The target is a DUF504 domain-containing protein, or possibly one domain of it, with this sequence: METKFELIEKELIENLYFPTEQVLEELKDRTQLKAELERAQVLGNVEHAKIKIYFEDAVSKKVVDTTVWGVTDQEIILKKGVTIPIHRIYKIV

Its site combines a helical face (Glu38, Gln41, Val42, Asn45), strand residues including Trp69, Glu75, Ile77, Lys79, Gly81 and Thr83, and loop residues including His48, Thr72, Asp73, Gln74 and Lys80.

The starting design is a 65-residue helical minibinder: MIIRLINGGGYTRRELERIMIELIREITAKHPGDERVEREIRYLLRELAITGNYERVIRALERLL

This is the structural model for those sequences.
Amino acid sequence: METKFELIEKELIENLYFPTEQVLEELKDRTQLKAELERAQVLGNVEHAKIKIYFEDAVSKKVVDTTVWGVTDQEIILKKGVTIPIHRIYKIV
Amino acid sequence: MIIRLINGGGYTRRELERIMIELIREITAKHPGDERVEREIRYLLRELAITGNYERVIRALERLL
Repeated sequence: METKFELIEKELIENLYFPTEQVLEELKDRTQLKAELERAQVLGNVEHAKIKIYFEDAVSKKVVDTTVWGVTDQEIILKKGVTIPIHRIYKIV
Repeated sequence: MIIRLINGGGYTRRELERIMIELIREITAKHPGDERVEREIRYLLRELAITGNYERVIRALERLL
């Protein structure tokens, strides 16, 4: 069975509802994700590079292609102040 | 409506993060597509990552409204 992430435009993310459950159960995976997000912020701020962010809201698995502006303890901040809670992110590319 | 910093202490980091994010959303809504404003926001978020100084960054963001 194939799991697909549906493309979403960043402007629609603010309408999504995110459950409280973490999508990555293992601490090592969450630690690795955090390091990758911090690198993505550097790339977005210096090189304006877009990345793909794979995440899941209450409805389905989604992917957005955008620039990371900031990373806080609990959320990433995307262009226009759109946020995704880190506990709902599977990976970035 | 702008959430303004009041004199000294009392805000947790989580509250300051919320204030900052709401300011960013207001600024970008008032200045849609303005690359100079977006560049300033990115610089401030980079400064935040380096310094951890939410109050300084929030005050700078307020000037962009």

Its first helix runs from target Asp73 to Lys80, and its second lies over target Trp69. Each variant is compared with the template, the best design up to that point. Every structure here, like every gain, loss or tie, is a computational estimate rather than a measurement.

Problem: Up, down or flat: predicted binding after Tyr54Asn?

Solution: Flat. Tyr54, in the binder's third helix, only grazes target Thr72, and asparagine makes no lasting contact. The ring seems to contribute little, and the template stands.

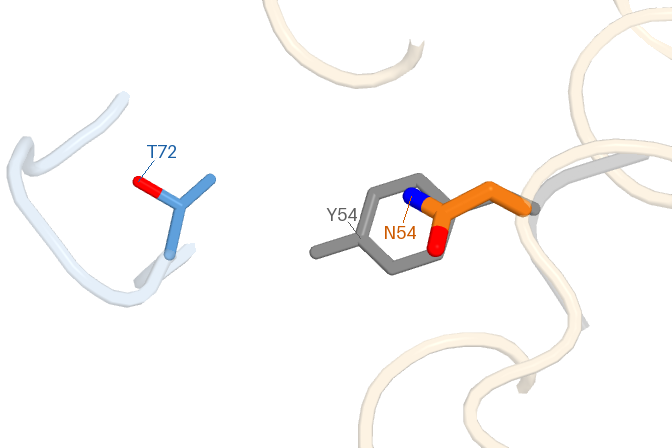
Tyr54Asn near target Thr72, with the old side chain gray, the new one orange and target residues blue. Here and below, any dashes link polar atoms that lie close in one sampled model; the discussion ignores those that don't recur across predictions.

Problem: Is the Thr28Ser variant predicted to be a poorer binder than the template?

Solution: No, a better one. In the first helix, Thr28 touches target Trp69 and Lys80 and hydrogen-bonds to the Lys80 backbone. Serine keeps only the packing against Lys80, while binder Ile24 shifts from target Trp69 to Gly81 and binder Arg46 meets target Asn45. Removing a methyl group may let the helices settle differently. This variant becomes the template.

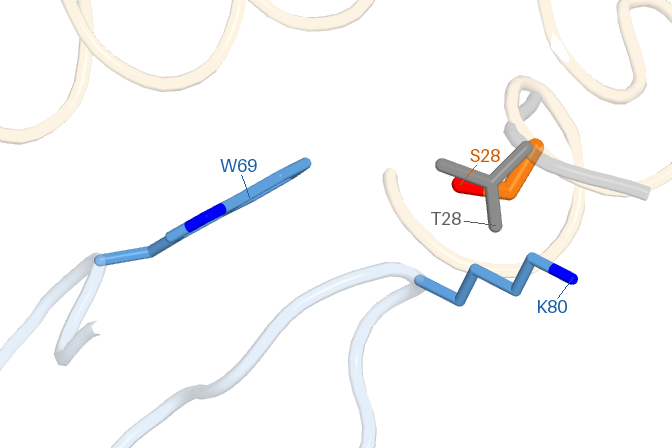
Thr28Ser with target Trp69 and Lys80.

Problem: Does Arg46Lys improve the modelled fit to the target?

Solution: No, predicted binding is essentially unchanged. Arg46, in the second helix, rests against target Asn45, whereas lysine just brushes target Asn45 and Val46. Both are long, flexible and positive, which may make them interchangeable here. Arginine stays.

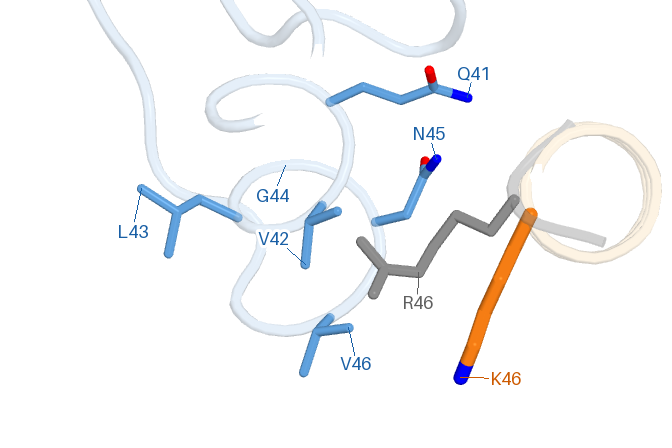
Arg46Lys beside the target stretch from Gln41 to Val46.

Problem: After Leu45Ile, is computed binding up, down or flat?

Solution: Down. Leu45, in the second helix, lies against target Trp69 and Ile77 and makes a backbone hydrogen bond with target Gln41. Isoleucine retains only Trp69, and new hydrogen bonding between binder Arg42 and target Asn45 does not compensate. The two side chains are equally large and greasy, so shape probably matters: isoleucine branches closer to the backbone. Leucine stays.

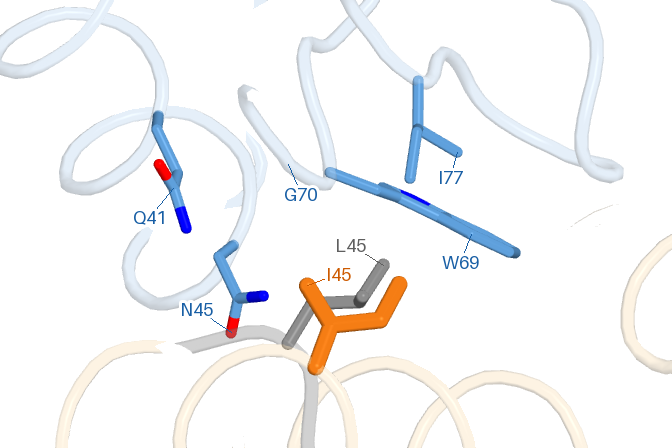
Leu45Ile with target Gln41, Asn45, Trp69, Gly70 and Ile77.

Problem: Is the Arg13Asn variant expected to bind less well than the template?

Solution: Yes, it is predicted to be poorer. Arg13, in the first helix, forms a salt bridge with target Asp73. Short, neutral asparagine has no persistent partner, and binder Arg14 also loses its hydrogen bond to target Gln74. Reach and positive charge both seem useful here, and arginine is retained.

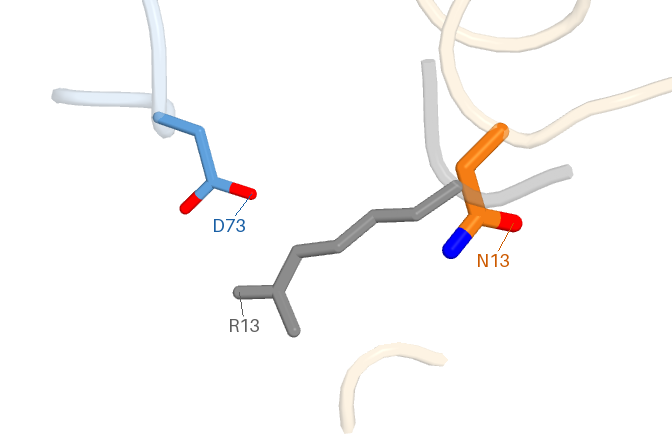
Arg13Asn with target Asp73.

Problem: Does Glu38Asp improve predicted complementarity at the interface?

Solution: Yes, modelled binding improves. Both acids, in the binder's second helix, lean against target Trp69 and form a salt bridge with target Lys79, so the contacts do not explain the gain. Conceivably the shorter side chain gives up less freedom on pairing. Asp38 joins Ser28 in the template.

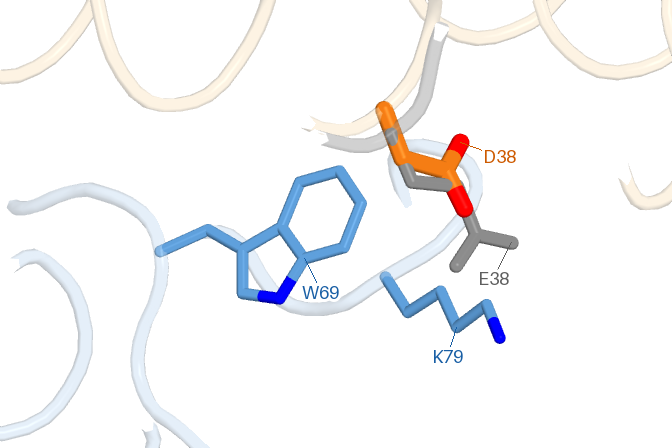
Glu38Asp with target Trp69 and Lys79.

Problem: Which way does predicted binding go after Arg42His: up, down or flat?

Solution: Flat. In the second helix, Arg42 covers target Trp69, hydrogen-bonds to target His48 and has a backbone hydrogen bond with target Asn45. Histidine keeps Trp69 and both touches and hydrogen-bonds to Asn45. Although binder Leu45 loses its bond to target Gln41, one flat, polar group apparently substitutes for another. The template keeps arginine.

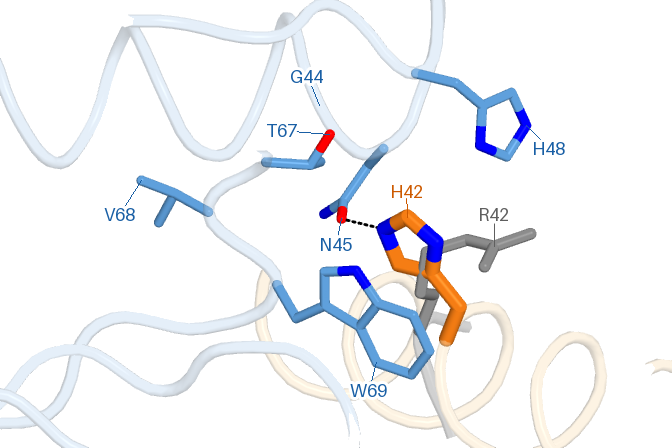
Arg42His with target residues including Asn45, His48 and Trp69.

Problem: Is the Glu17Lys variant a poorer binder than the template in the prediction?

Solution: Yes, far poorer. Glu17, in the first helix, touches target Thr72 and hydrogen-bonds to the backbone of target Asp73, despite their like charges. Lysine trades that bond for salt bridges with target Asp73 and Glu75, while binder Arg18 loses its own bridge to Glu75. The pairing looks attractive, and the contacts do not account for so large a drop. Lysine is not kept.

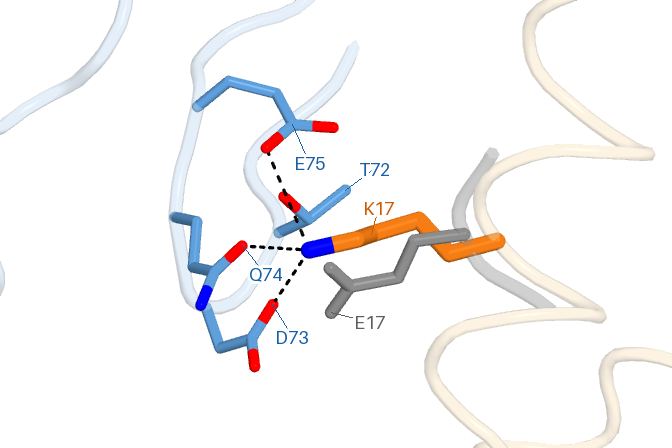
Glu17Lys with target Thr72, Asp73, Gln74 and Glu75.

Problem: Do Ile21Val, Arg25Tyr and Arg42His together improve the computed fit?

Solution: No, predicted binding worsens greatly. The variant cannot be placed reliably on the target, so its contacts are unknown. In the template's first helix, Ile21 nestles against target Glu75, Ile77 and Thr83, and Arg25 hydrogen-bonds to target Thr83 and the Gly81 backbone. Since Arg42His is tolerated alone, suspicion falls on the smaller valine, the bulky tyrosine or the combination. None is carried forward.

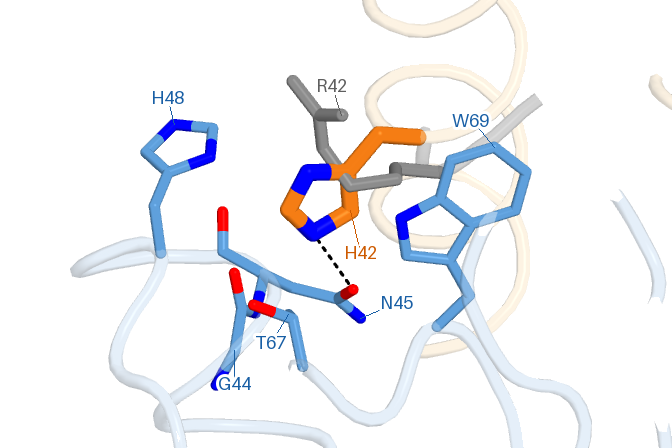
Arg42His with target residues including Asn45, His48 and Trp69.

Problem: Up, down or flat: modelled binding after Ile41Tyr?

Solution: Sharply down. Ile41, in the second helix, sits against target Trp69. Tyrosine keeps that contact and adds a hydrogen bond to the backbone of target Lys80, so the contacts alone do not explain the loss. The larger ring may crowd a space suited to a compact hydrophobic group. Isoleucine stays.

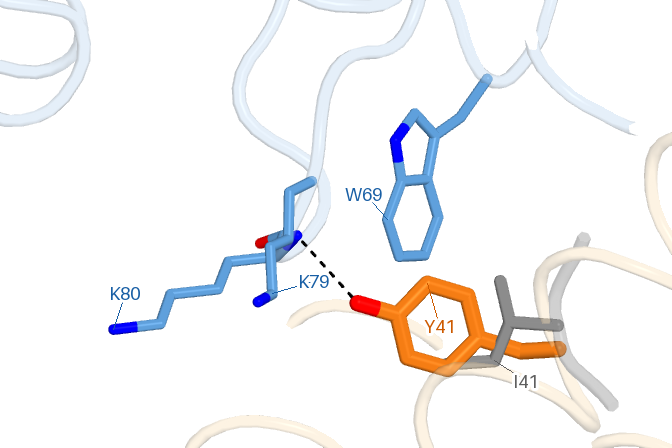
Ile41Tyr with target Trp69, Lys79 and Lys80.

Problem: Is the Glu17Arg variant predicted to bind more poorly than the template?

Solution: No, about equally well. Like lysine, arginine gives up glutamate's backbone bond, pairs with target Asp73 and Glu75, and costs binder Arg18 its salt bridge. It rests against target Thr72 and Gln74, where lysine touches Thr72 and Glu75. With such different outcomes from the same charge, side-chain geometry probably matters. Glu17 remains.

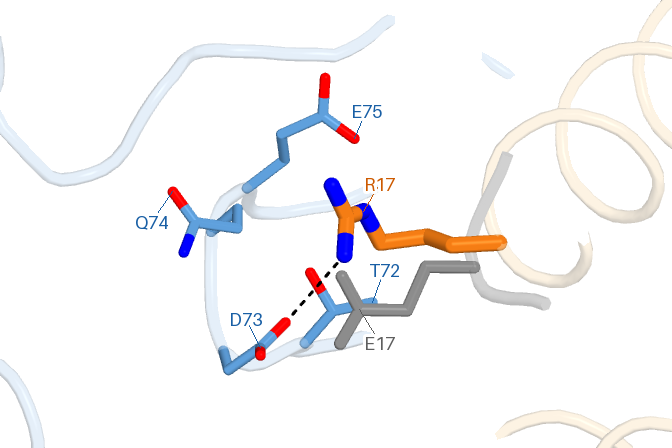
Glu17Arg with target Thr72, Asp73, Gln74 and Glu75.

Problem: Does Arg13Glu improve modelled complementarity with the target?

Solution: No, predicted binding is much worse. The salt bridge with target Asp73 gives way to two negative charges side by side, and the distant bridge between binder Asp38 and target Lys79 also disappears. Reversing the charge costs more than removing it with asparagine, consistent with repulsion. Arg13 stays.

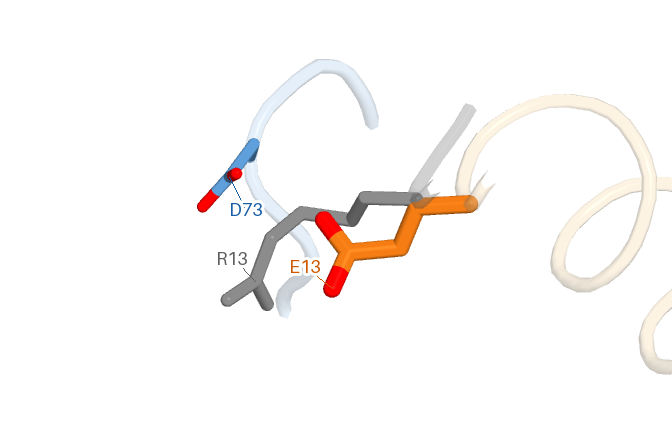
Arg13Glu with target Asp73.

Problem: With Glu17Gln, Arg46Tyr and Ala49Tyr together, is predicted binding up, down or flat?

Solution: Up. Gln17 still touches target Thr72 and now lies against and hydrogen-bonds to target Asp73 without a competing negative charge. In the second helix, Tyr46 keeps arginine's contact with target Asn45 and adds target Val42. Tyr49 covers target Gln41 and Val42, where alanine hardly reaches Gln41. Relieved repulsion and broader packing are both plausible causes, but no substitution can be credited individually. All three enter the template.

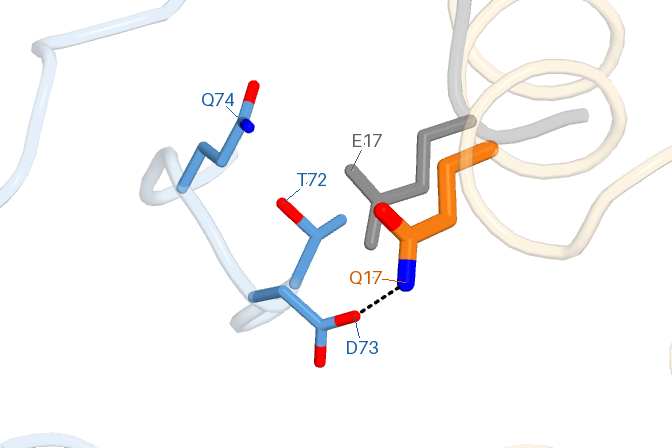
Glu17Gln with target Thr72, Asp73 and Gln74.

Problem: Is the Arg42Ile variant computed to be a poorer binder than the template?

Solution: Yes, it is poorer. In this template Arg42 simply lies against target Trp69. Isoleucine touches both Trp69 and target Asn45, but binder Arg13 and Gln17 lose their packing against target Asp73, hinting at a shifted pose. Given histidine's earlier tie, this position may prefer a flat, polar group to a branched hydrocarbon. Arginine is retained.

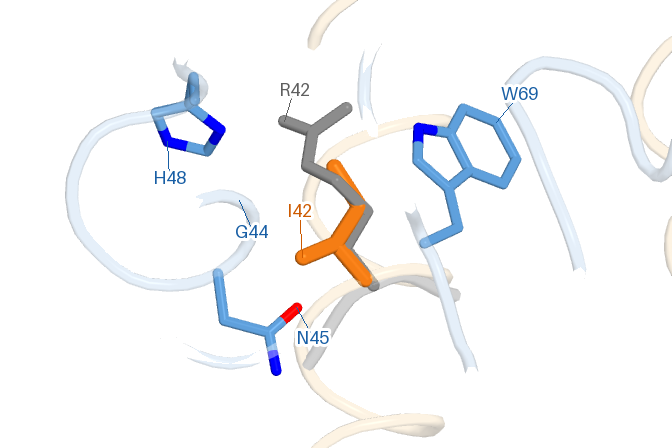
Arg42Ile with target Gly44, Asn45, His48 and Trp69.

Problem: Do Gly8Thr, Arg42Ile and Leu45Asn together improve the predicted fit?

Solution: No, modelled binding worsens. Binder position 8, in a loop, stays clear of the target, and Ile42 again meets target Asn45 and Trp69. The binder's new Asn45 keeps leucine's contacts with target Gln41 and Trp69 but exchanges Ile77 for Gly70. Binder Asp38 also loses its bridge to target Lys79. Arg42Ile is unfavorable alone, so the other substitutions' share is unclear. The template stands.

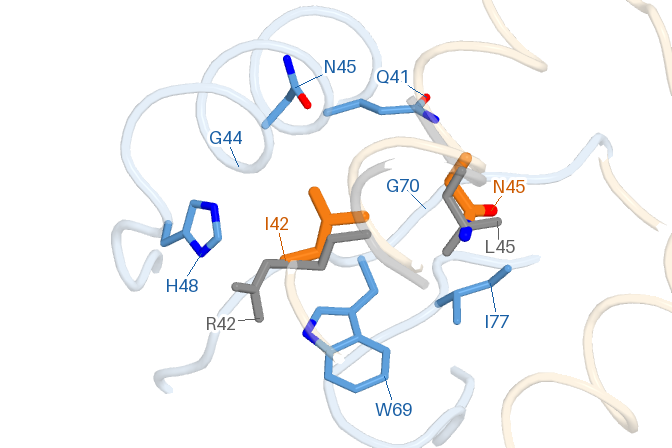
Leu45Asn and Arg42Ile with target residues including Gln41, Asn45, Trp69 and Ile77.

Problem: After Ile24Val, Arg42Ile and Leu64Met, is expected binding up, down or flat?

Solution: Down. In the first helix, Val24 touches target Trp69 where Ile24 touches Gly81, and third-helix position 64 remains out of contact. Ile42 sits as before, while binder Asp38 parts from target Lys79 and binder Tyr49 from target Val42. Arg42Ile could account for the decline, leaving the other two substitutions unresolved. None is kept.

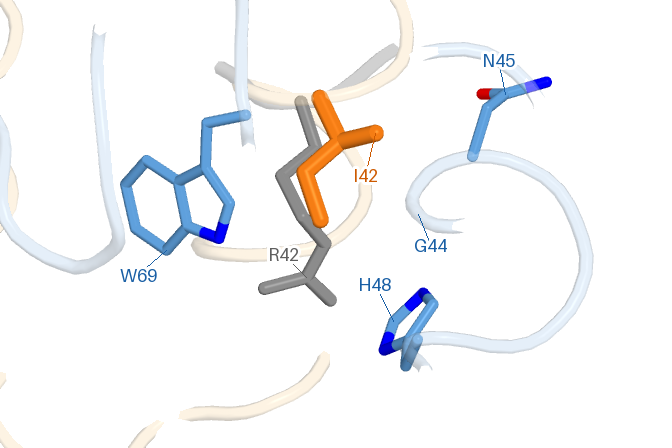
Arg42Ile with target Gly44, Asn45, His48 and Trp69.

Problem: Is the variant with Gln17Glu, Arg25Ser and Tyr43Asn predicted to be a poorer binder than the template?

Solution: Yes, a poorer one. Glu17 loses glutamine's hydrogen bond and restores a negative charge beside target Asp73. Ser25 only skims target Lys80 and Gly81, giving up arginine's hydrogen bonds to Gly81 and Thr83. Position 43, in the second helix, has no regular target contact either way. Either interface change could be responsible, and the template is unchanged.

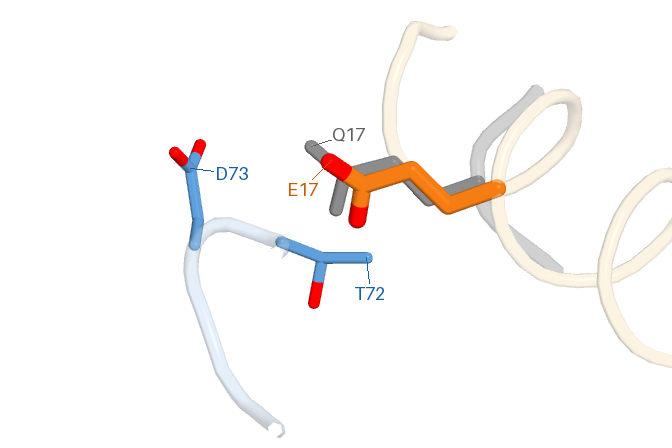
Gln17Glu with target Thr72 and Asp73.

Problem: Does Leu45Asn alone improve computed complementarity?

Solution: No, predicted binding falls steeply. No trustworthy bound arrangement emerges. Leucine's contact with target Trp69 and Ile77 is hydrophobic, and a small polar amide is probably a poor replacement. Why the earlier combination containing this substitution suffers less is unexplained. Leucine stays.

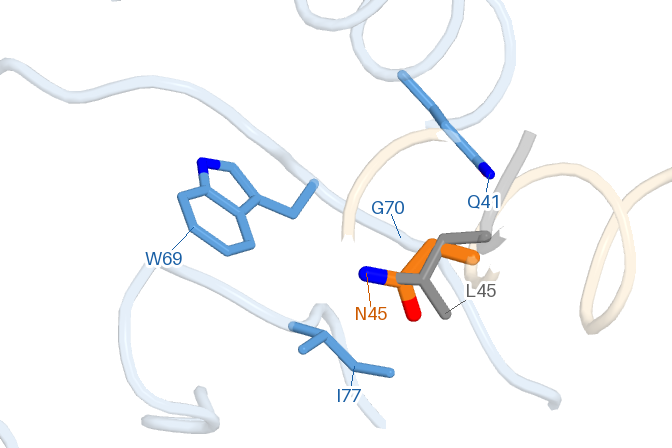
Leu45Asn, with the variant laid onto the earlier design's pose, beside target Gln41, Trp69, Gly70 and Ile77.

Problem: Up, down or flat: predicted binding after Arg36Ala?

Solution: Flat. Neither arginine nor alanine at this second-helix position holds any contact with the target, which probably explains why trimming the side chain matters so little. The template stands.

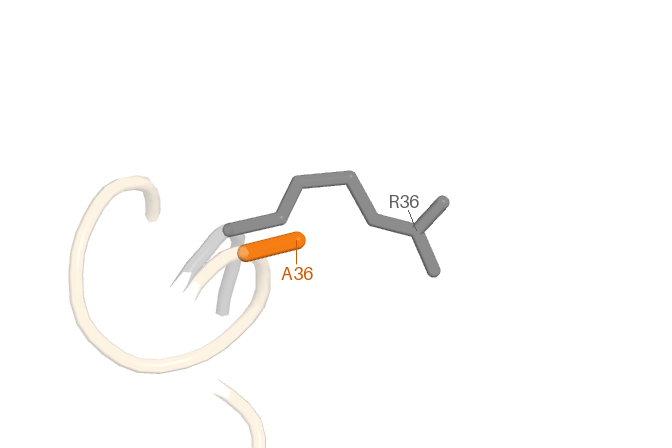
Arg36Ala, with no target residue close enough to be drawn.

The best design overall carries Glu17Gln, Thr28Ser, Glu38Asp, Arg46Tyr and Ala49Tyr. It is predicted to bind far better than the starting design, with a confidently modelled interface. Its sequence is: MIIRLINGGGYTRRELQRIMIELIREISAKHPGDERVDREIRYLLYELYITGNYERVIRALERLL

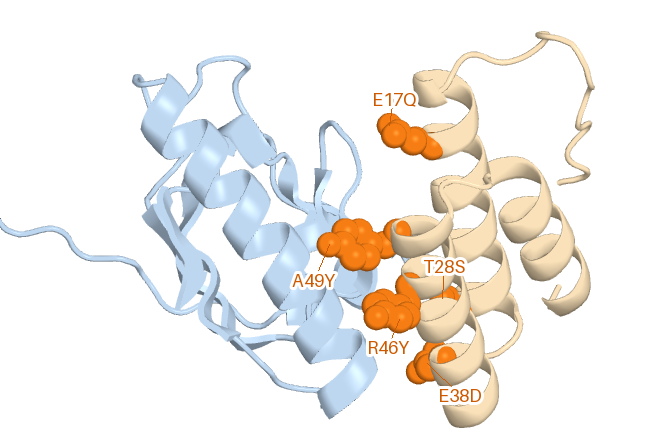
The final complex, with the target pale blue, the binder pale orange and side chains that differ from the start as orange spheres.

The predictions favor a hydrophobic center, with binder Ile41 and Leu45 against target Trp69, and Leu45 and Ile21 against target Ile77. Around it, they favor complementary charges: binder Arg13 for target Asp73, and the short acid Asp38 for target Lys79. Binder position 28 does better with serine than threonine, and position 42 accepts arginine or histidine.

With support only from combined substitutions, they also favor neutral Gln17 beside target Asp73, Arg25 bonding to target Gly81 and Thr83, and tyrosines at binder positions 46 and 49 over target Gln41, Val42 and Asn45.

They disfavor, in the binder, asparagine or especially glutamate at 13, lysine at 17, tyrosine at 41, isoleucine at 42, and isoleucine or asparagine at 45. An added salt bridge or hydrogen bond does not by itself promise better predicted binding to this target.